The target is the bacterial ribosomal silencing factor RsfS.

Target sequence: MKEAKVRTGSAEADNAAISMECARSLDEKKAEGIVLLDLRRVNSYFDYFLIATGNSRVHCRSLARELQRVMIGKGVRSHNRPDYDSGWIVIDFGGLIVHIFTSETRDYYQLEKLWGDGDRLSY

Starting nanobody, numbered sequentially along the chain: EVQLVESGGGLVQAGGSLGLSCSASGLVSSILYMGWYRQAPGKQREFVARIDLRGSTNYADTVKGRFTISRDNAKNTVYLQMNSLKPEDTAVYYCSSLNVYANDYWGQGTLVTVSS

Predicted structure:
Amino acid sequence: MKEAKVRTGSAEADNAAISMECARSLDEKKAEGIVLLDLRRVNSYFDYFLIATGNSRVHCRSLARELQRVMIGKGVRSHNRPDYDSGWIVIDFGGLIVHIFTSETRDYYQLEKLWGDGDRLSY
Amino acid sequence: EVQLVESGGGLVQAGGSLGLSCSASGLVSSILYMGWYRQAPGKQREFVARIDLRGSTNYADTVKGRFTISRDNAKNTVYLQMNSLKPEDTAVYYCSSLNVYANDYWGQGTLVTVSS
Repeated sequence: MKEAKVRTGSAEADNAAISMECARSLDEKKAEGIVLLDLRRVNSYFDYFLIATGNSRVHCRSLARELQRVMIGKGVRSHNRPDYDSGWIVIDFGGLIVHIFTSETRDYYQLEKLWGDGDRLSY
Repeated sequence: EVQLVESGGGLVQAGGSLGLSCSASGLVSSILYMGWYRQAPGKQREFVARIDLRGSTNYADTVKGRFTISRDNAKNTVYLQMNSLKPEDTAVYYCSSLNVYANDYWGQGTLVTVSS
């Protein structure tokens, strides 16, 4: 069974541009392996994934909190309550879902392989 | 929320085979991985096998070559075919799912007993 997530309101802003800004913010904070995927051509449920690696759980938490700060400044709040102490932190901003991994957890799941047919965006 | 229901457990002789299945219901569109874990009496729960939504599989070393995980996406069901069973495979087998939000869901488990 297929279930779609619908978002309205202030999220009318260009989600691609917002997603690119989030990717640049992660880069400035020294995240590694940053991948931004546009899934709209190949998926009816998800729009954008931003995937990155932190060098420690503490670094992953810092990256996640930085994106929360950036998005609050844009009037965008997360729709989930992330586990900031996890080796896989997920933040659902509606049109953008952010995945911040430790290296070990990223290698274990290889999340971006699931979306190899999505479009990679430059940031 | 995701609900997982295992079936297929039972008693089997060493060297025999047994198939388990796990049906997922609820918010299944967000599931990225489904898999099997097992827990023998007095031991920690251990990974057995995992399959992703693209069909890529991973196995614990202790079961490679003997167990096969597969899925039917239309039925939201995963299967674990267990061949060449040994007494040390005796455990409660738990179906698990992991969604896009990194949330785990677990079934109640199904007992597999391998007699020597």

All structures and outcomes here come from computational prediction, and none has been measured.

The first variant puts asparagine in place of the nanobody's Leu27, methionine in place of Ser29 and tyrosine in place of Ala102. In the parent, the best design so far, Leu27 has no lasting target contact, Ser29 grazes target Tyr45, and Ala102 rests on target Trp88. The combination is predicted to impair binding severely. No reliable bound arrangement emerges, and no single replacement can be blamed.

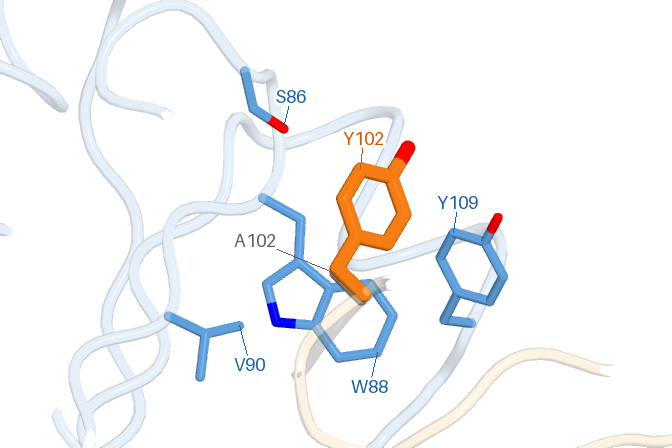
Tyrosine in place of Ala102 near target Trp88, Val90 and Tyr109, with the old side chain gray, the new one orange and target residues blue. Each close-up shows one of several predicted models, with close polar atoms joined by dashes; a bond that most other predictions lack is treated as absent in the text.

Glutamate in place of Asp52 lengthens a CDR2 side chain that lies against target Leu114. This is predicted to impair binding greatly, and the complex becomes uncertain. Since the charge is unchanged, the extra length may be hard to accommodate.

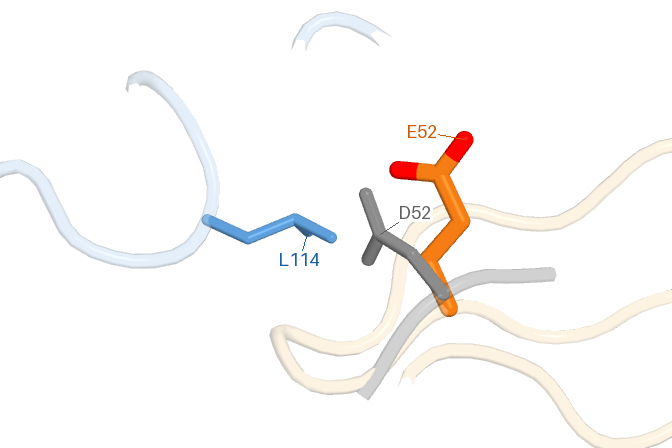
Glutamate in place of Asp52, beside target Leu114.

In CDR3, isoleucine in place of Val100 enlarges a residue nestled against target Phe46 and Phe49. The replacement is predicted to impair binding. Isoleucine keeps those neighbors and also reaches target His99, so added contact need not mean a better fit.

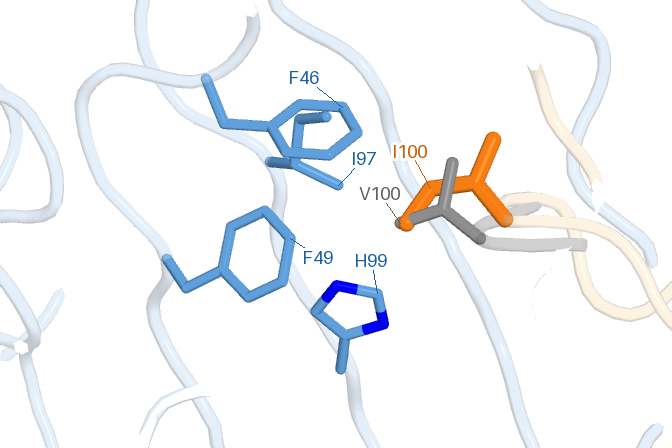
Isoleucine in place of Val100, with target Phe46, Phe49, Ile97 and His99.

Another variant has threonine in place of Ser29, arginine in place of Tyr33 and proline in place of Asp52. The parent's Tyr33 hydrogen-bonds to the backbone of target Tyr109 and lies against that residue and Leu114; Asp52 also meets Leu114, while Ser29 skims target Tyr45. Together these are predicted to impair binding heavily, leaving no dependable docking. A positive charge on a hydrophobic surface or a constrained CDR2 backbone could be responsible.

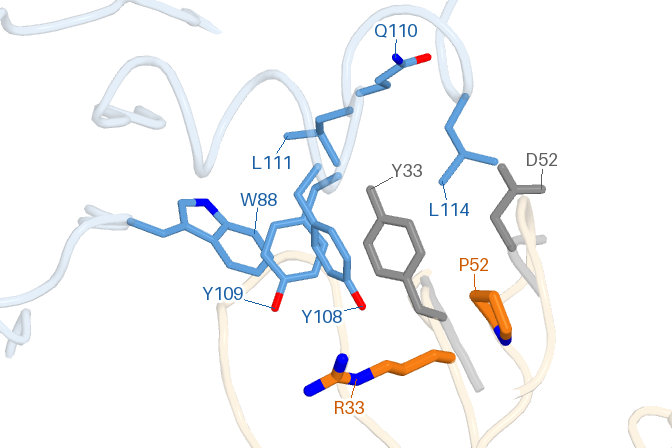
Arginine in place of Tyr33 and proline in place of Asp52, near target Tyr108, Tyr109 and Leu114.

Histidine in place of Ser29, valine in place of Tyr33 and phenylalanine in place of Ala102 alter the residues facing target Tyr45, Tyr109 with Leu114, and Trp88, respectively. The set is predicted to impair binding sharply. The nanobody finds no settled position, perhaps because one ring is removed from the interface while another is forced in elsewhere.

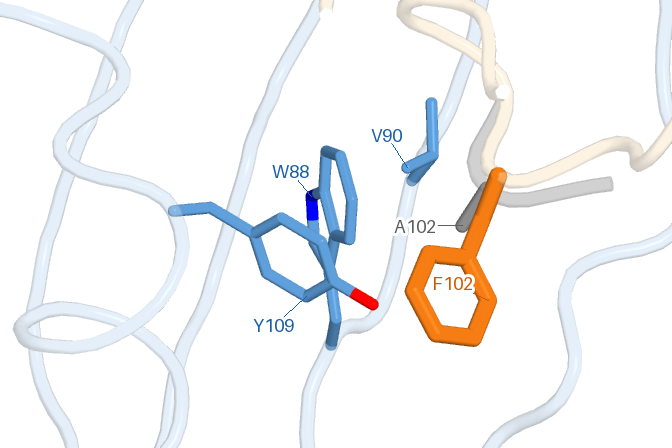
Phenylalanine in place of Ala102, with target Trp88, Val90 and Tyr109.

Within CDR1, a variant combines isoleucine in place of Ser29, lysine in place of Leu32 and threonine in place of Tyr33. Ser29 lies at the edge of target Tyr45, Leu32 and Tyr33 both cover target Leu114, and Tyr33 also binds target Tyr109. These changes are predicted to impair binding profoundly, with no trustworthy complex. Losing hydrophobic cover over Leu114 is a plausible but untested cause.

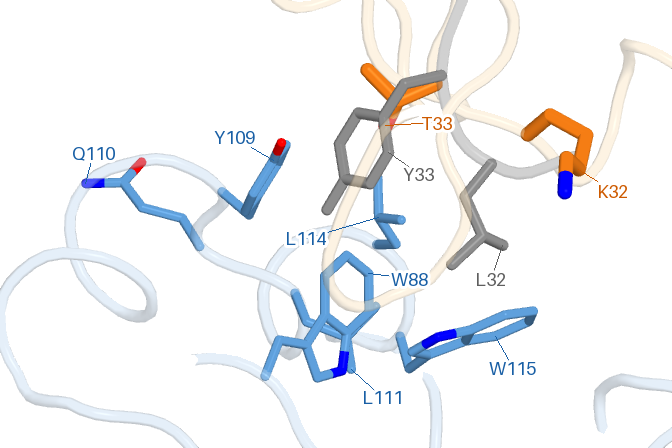
Threonine in place of Tyr33 and lysine in place of Leu32, overlaid on the parent's pose near target Tyr109, Leu111 and Leu114.

Phenylalanine in place of Tyr33 is next combined with methionine in place of Arg54 and isoleucine in place of Ala102. Besides the Tyr33 hydrogen bond and the Ala102 contact with target Trp88, this involves Arg54, which lies along target Leu114, hydrogen-bonds to its backbone and forms a salt bridge with target Asp117. The variant is predicted to impair binding greatly, and its placement is unresolved. The lost hydroxyl, lost charge and added bulk could each contribute.

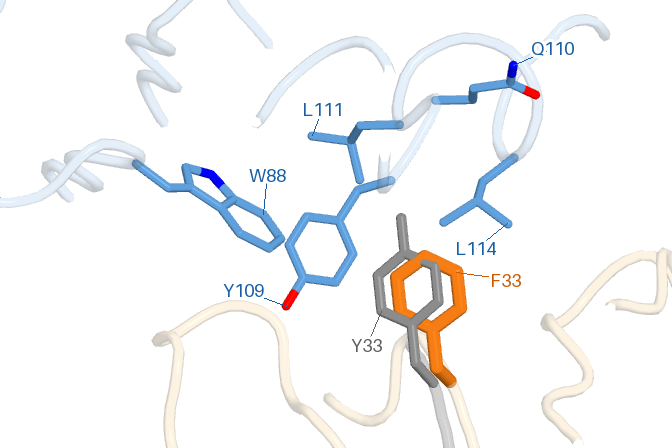
Phenylalanine in place of Tyr33, near target Trp88, Tyr109 and Leu114.

Phenylalanine in place of Arg54 changes only the residue that engages target Leu114 and Asp117. It is predicted to impair binding severely, again without a credible complex. A rigid, uncharged ring probably cannot reproduce arginine's reach and polar interactions.

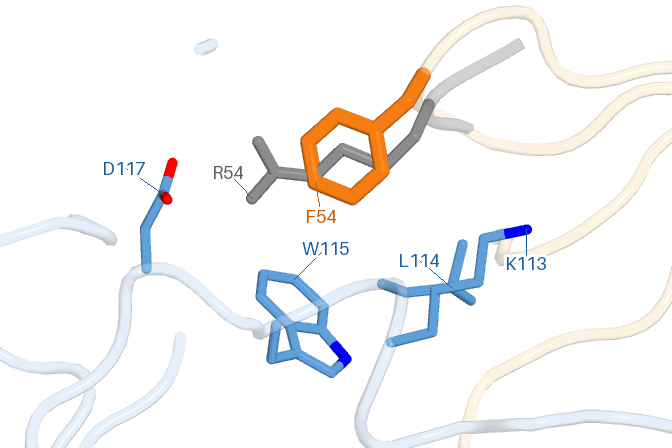
Phenylalanine in place of Arg54, with target Lys113, Leu114, Trp115 and Asp117.

Valine in place of Asn99 changes a CDR3 residue that only brushes target Trp88. The replacement is predicted to impair binding drastically, and no clear docking remains. Target contacts do not explain this; a polar side chain may help shape the loop.

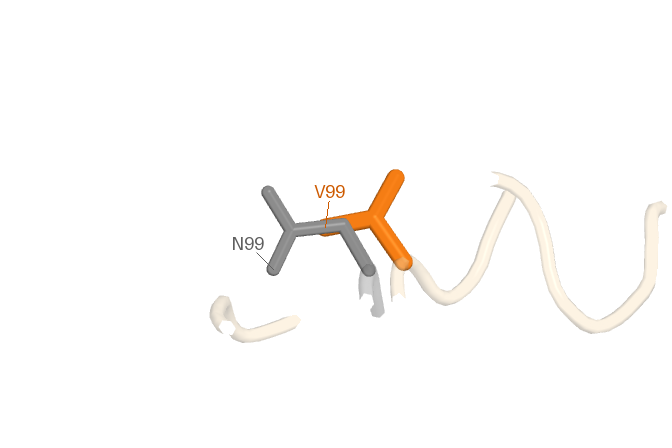
Valine in place of Asn99, with no target residue close enough to draw.

Valine in place of Tyr33 now appears alone, at the position that meets target Tyr109 and Leu114. It is predicted to impair binding. Valine makes no persistent target contact, although nanobody Leu32 gains target Leu111 and Arg54 gains a hydrogen bond to the backbone of target Lys113. These apparently cannot compensate for the ring and its hydroxyl.

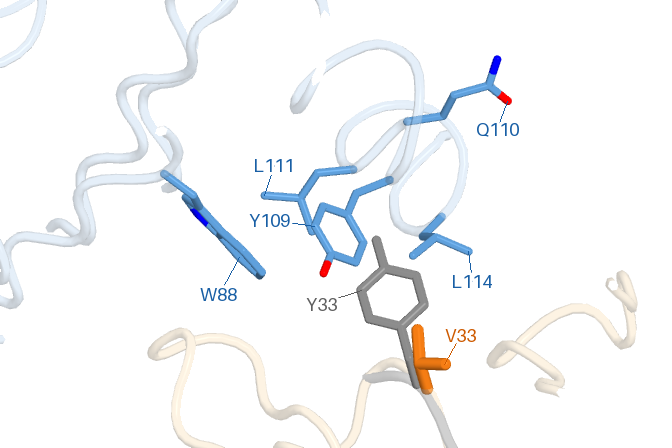
Valine in place of Tyr33, near target Trp88, Tyr109 and Leu114.

Serine in place of Asn99 shortens the residue at the fringe of target Trp88. Binding is predicted to stay about the same, and the parent is retained. Serine is equally peripheral, while nanobody Leu27 picks up target Tyr45 and Leu32 picks up target Leu111. This tolerance fits a preference for polarity at position 99.

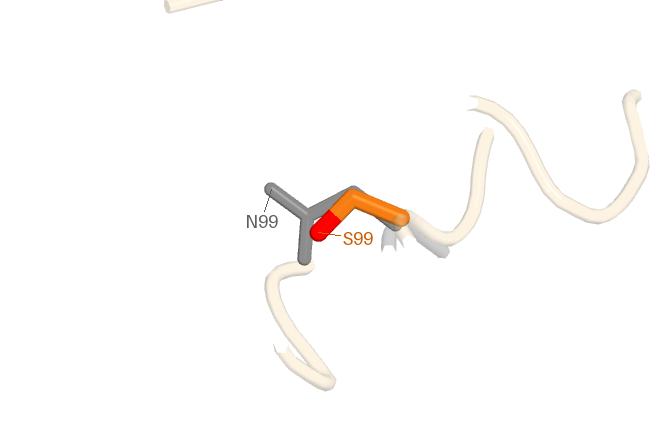
Serine in place of Asn99, with no target residue near enough to show.

Threonine in place of Val100 sets a hydroxyl in the side chain facing target Phe46 and Phe49. This is predicted to impair binding. Both contacts persist, and nanobody Leu32 gains target Leu111, but the aromatic patch probably suits a methyl group better. With the isoleucine result, this suggests that both size and hydrophobicity matter.

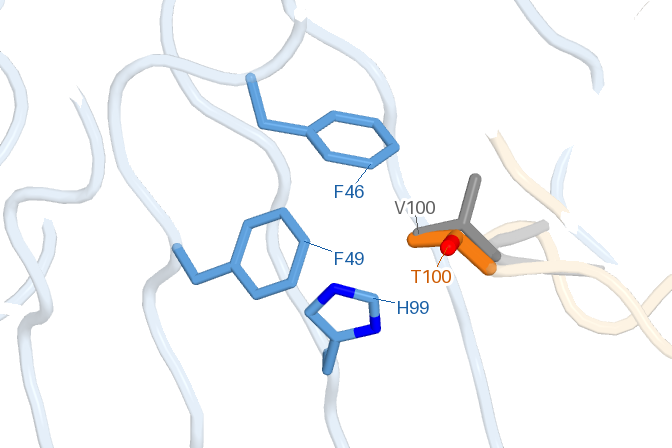
Threonine in place of Val100, beside target Phe46, Phe49 and His99.

Tyrosine in place of Leu98 brings a ring to a CDR3 position lying against target Trp88 and Tyr109. The change is predicted to impair binding greatly. No convincing complex forms, possibly because the target's own rings leave too little room.

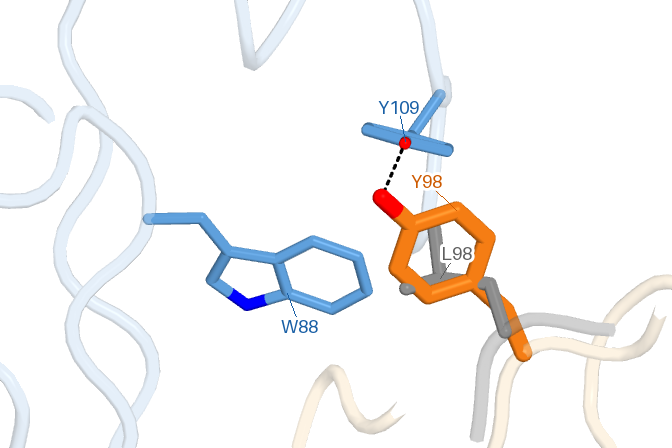
Tyrosine in place of Leu98, with target Trp88 and Tyr109.

Proline in place of Ala102 alters the other CDR3 residue resting on target Trp88. It is predicted to impair binding heavily, leaving the arrangement undefined. Proline restricts the backbone and removes its amide hydrogen, which may distort the loop.

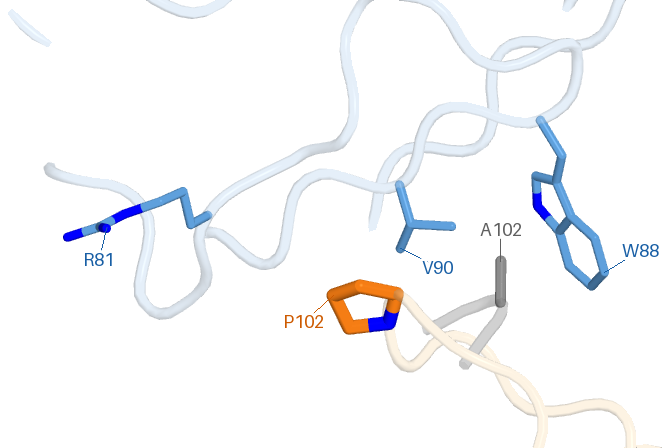
Proline in place of Ala102, superimposed on the parent's pose near target Arg81, Trp88 and Val90.

Tyrosine in place of Ser29 enlarges the CDR1 residue that scarcely reaches target Tyr45. This is predicted to improve binding, and the variant becomes the parent. The ring lies against target Lys2, Tyr45 and Phe46, apparently covering a surface that serine is too short to use.

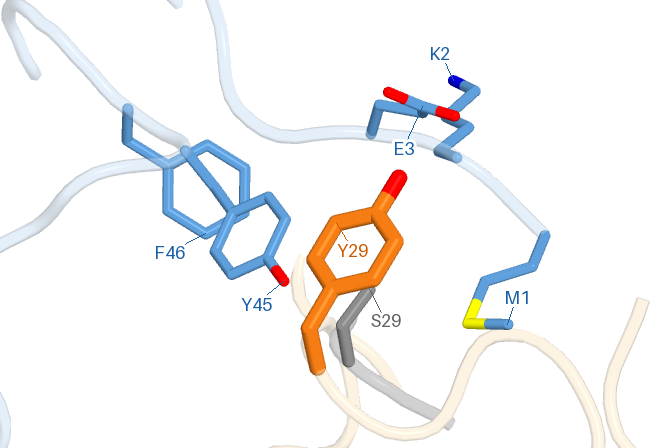
Tyrosine in place of Ser29, with target Lys2, Tyr45 and Phe46.

Aspartate in place of Tyr29 exchanges that ring, with its contacts to target Lys2, Tyr45 and Phe46, for a short acid. The exchange is predicted to impair binding, so tyrosine stays. Aspartate touches and hydrogen-bonds to Tyr45 but loses the other partners. Elsewhere, nanobody Leu32 leaves target Trp88 and Tyr101 regains a hydrogen bond to target Asp92. Broad ring contact seems more valuable here than the added hydrogen bonds.

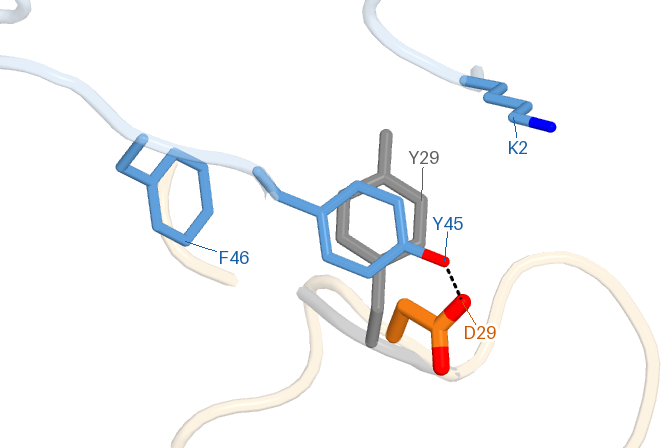
Aspartate in place of Tyr29, near target Lys2, Tyr45 and Phe46.

Isoleucine in place of Leu32 moves the branch point of a residue that now touches target Trp88, Leu111 and Leu114. It is predicted to improve binding and is carried forward. Isoleucine sits against target Leu114 and Trp115, while nanobody Tyr33 loses contact with Leu114. The new shape may fit this hydrophobic surface better, though the contacts alone do not establish why.

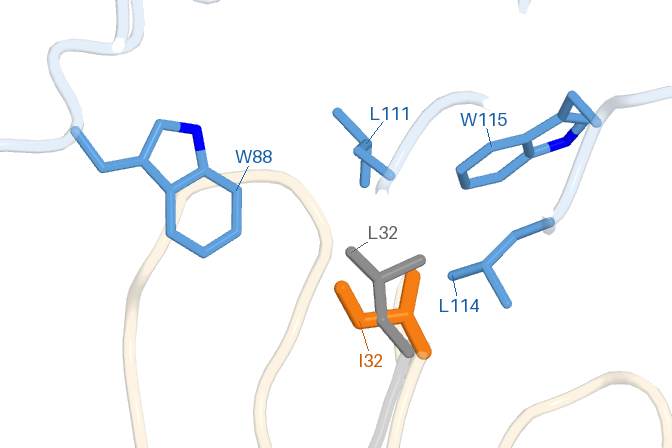
Isoleucine in place of Leu32, with target Trp88, Leu111, Leu114 and Trp115.

Histidine in place of Tyr29 is then combined with valine in place of Leu98 and serine in place of Asn99. In the parent, Tyr29 covers target Lys2, Tyr45 and Phe46, Leu98 meets target Trp88 and Tyr109, and Asn99 grazes Trp88. The combination is predicted to improve binding and becomes the parent. His29 keeps Tyr45 and Phe46, Val98 keeps its predecessor's partners, Ser99 stays peripheral, and Ile32 gains target Trp88. Smaller side chains may let the loops settle closer, but the gain cannot be assigned to any one replacement.

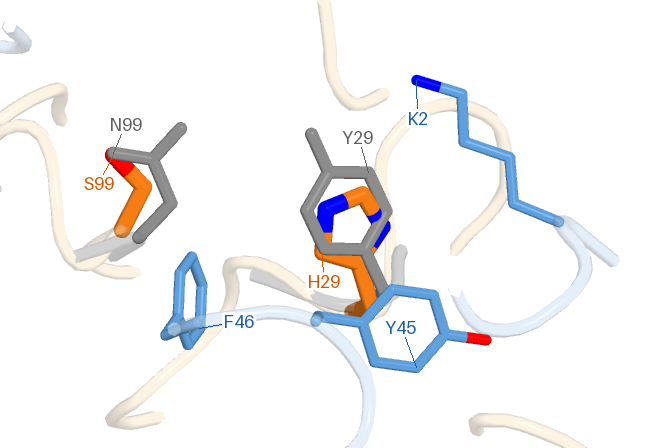
Histidine in place of Tyr29 and serine in place of Asn99, with target Lys2, Tyr45 and Phe46.

Alanine in place of Ser99 removes a hydroxyl from the residue bordering target Trp88. This is predicted to impair binding severely, so serine is kept. The glancing contact is unchanged and offers no explanation. Since asparagine and serine are tolerated while valine and alanine are not, a polar group may support the conformation of CDR3.

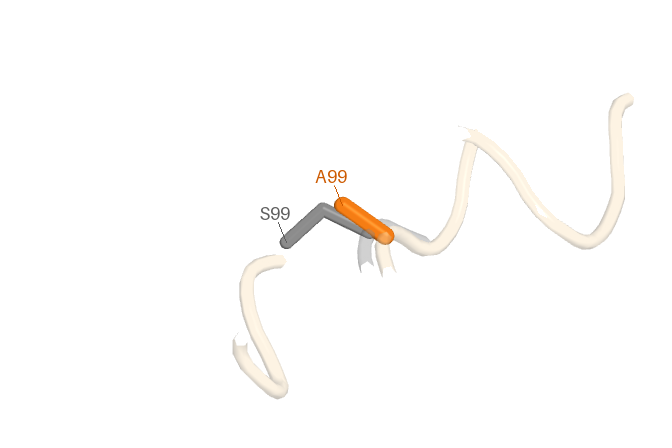
Alanine in place of Ser99, with no target residue within drawing range.

The best design overall carries His29, Ile32, Val98 and Ser99. It has a confidently modelled interface, and its replacements are predicted to improve binding greatly over the starting nanobody.

Final sequence: EVQLVESGGGLVQAGGSLGLSCSASGLVHSIIYMGWYRQAPGKQREFVARIDLRGSTNYADTVKGRFTISRDNAKNTVYLQMNSLKPEDTAVYYCSSVSVYANDYWGQGTLVTVSS

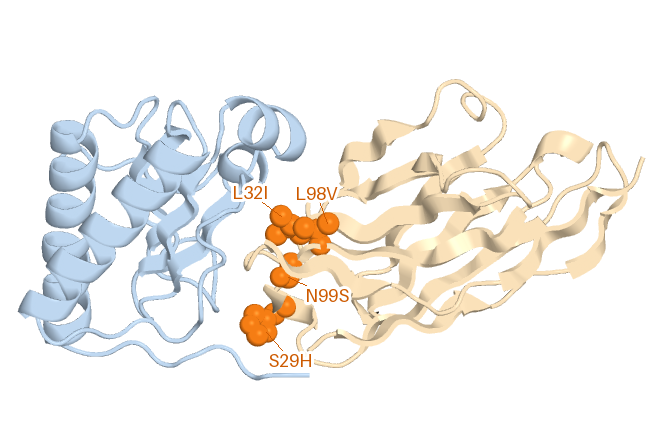
The final complex, with the target pale blue, the nanobody pale orange and side chains that differ from the start as orange spheres.

The predictions favor a binder that covers the aromatic and aliphatic surface of RsfS with closely sized side chains. In CDR1, they favor a ring at position 29 against target Tyr45 and Phe46, isoleucine at 32 among target Trp88, Leu111, Leu114 and Trp115, and tyrosine at 33 to hydrogen-bond with the backbone of target Tyr109. In CDR2, they favor keeping the short Asp52 beside target Leu114 and Arg54 bonded to its backbone, although the salt bridge to target Asp117 is absent from the final model. Nanobody Arg50, Leu53 and Tyr101, never varied, add contacts with target Tyr108, Leu114 with Trp115, and Asp92 with Ile97, respectively.

In CDR3, the predictions favor a compact aliphatic residue at 98 against target Trp88 and Tyr109, a small polar one at 99, valine at 100 against target Phe46 and Phe49, and alanine at 102 on Trp88. They disfavor an acid at 29, removal of the ring at 33, extra length at 52, phenylalanine at 54, tyrosine at 98, nonpolar residues at 99, added bulk or polarity at 100, and proline at 102. Bulky residues at 102 also fare poorly, though they appear only alongside other replacements.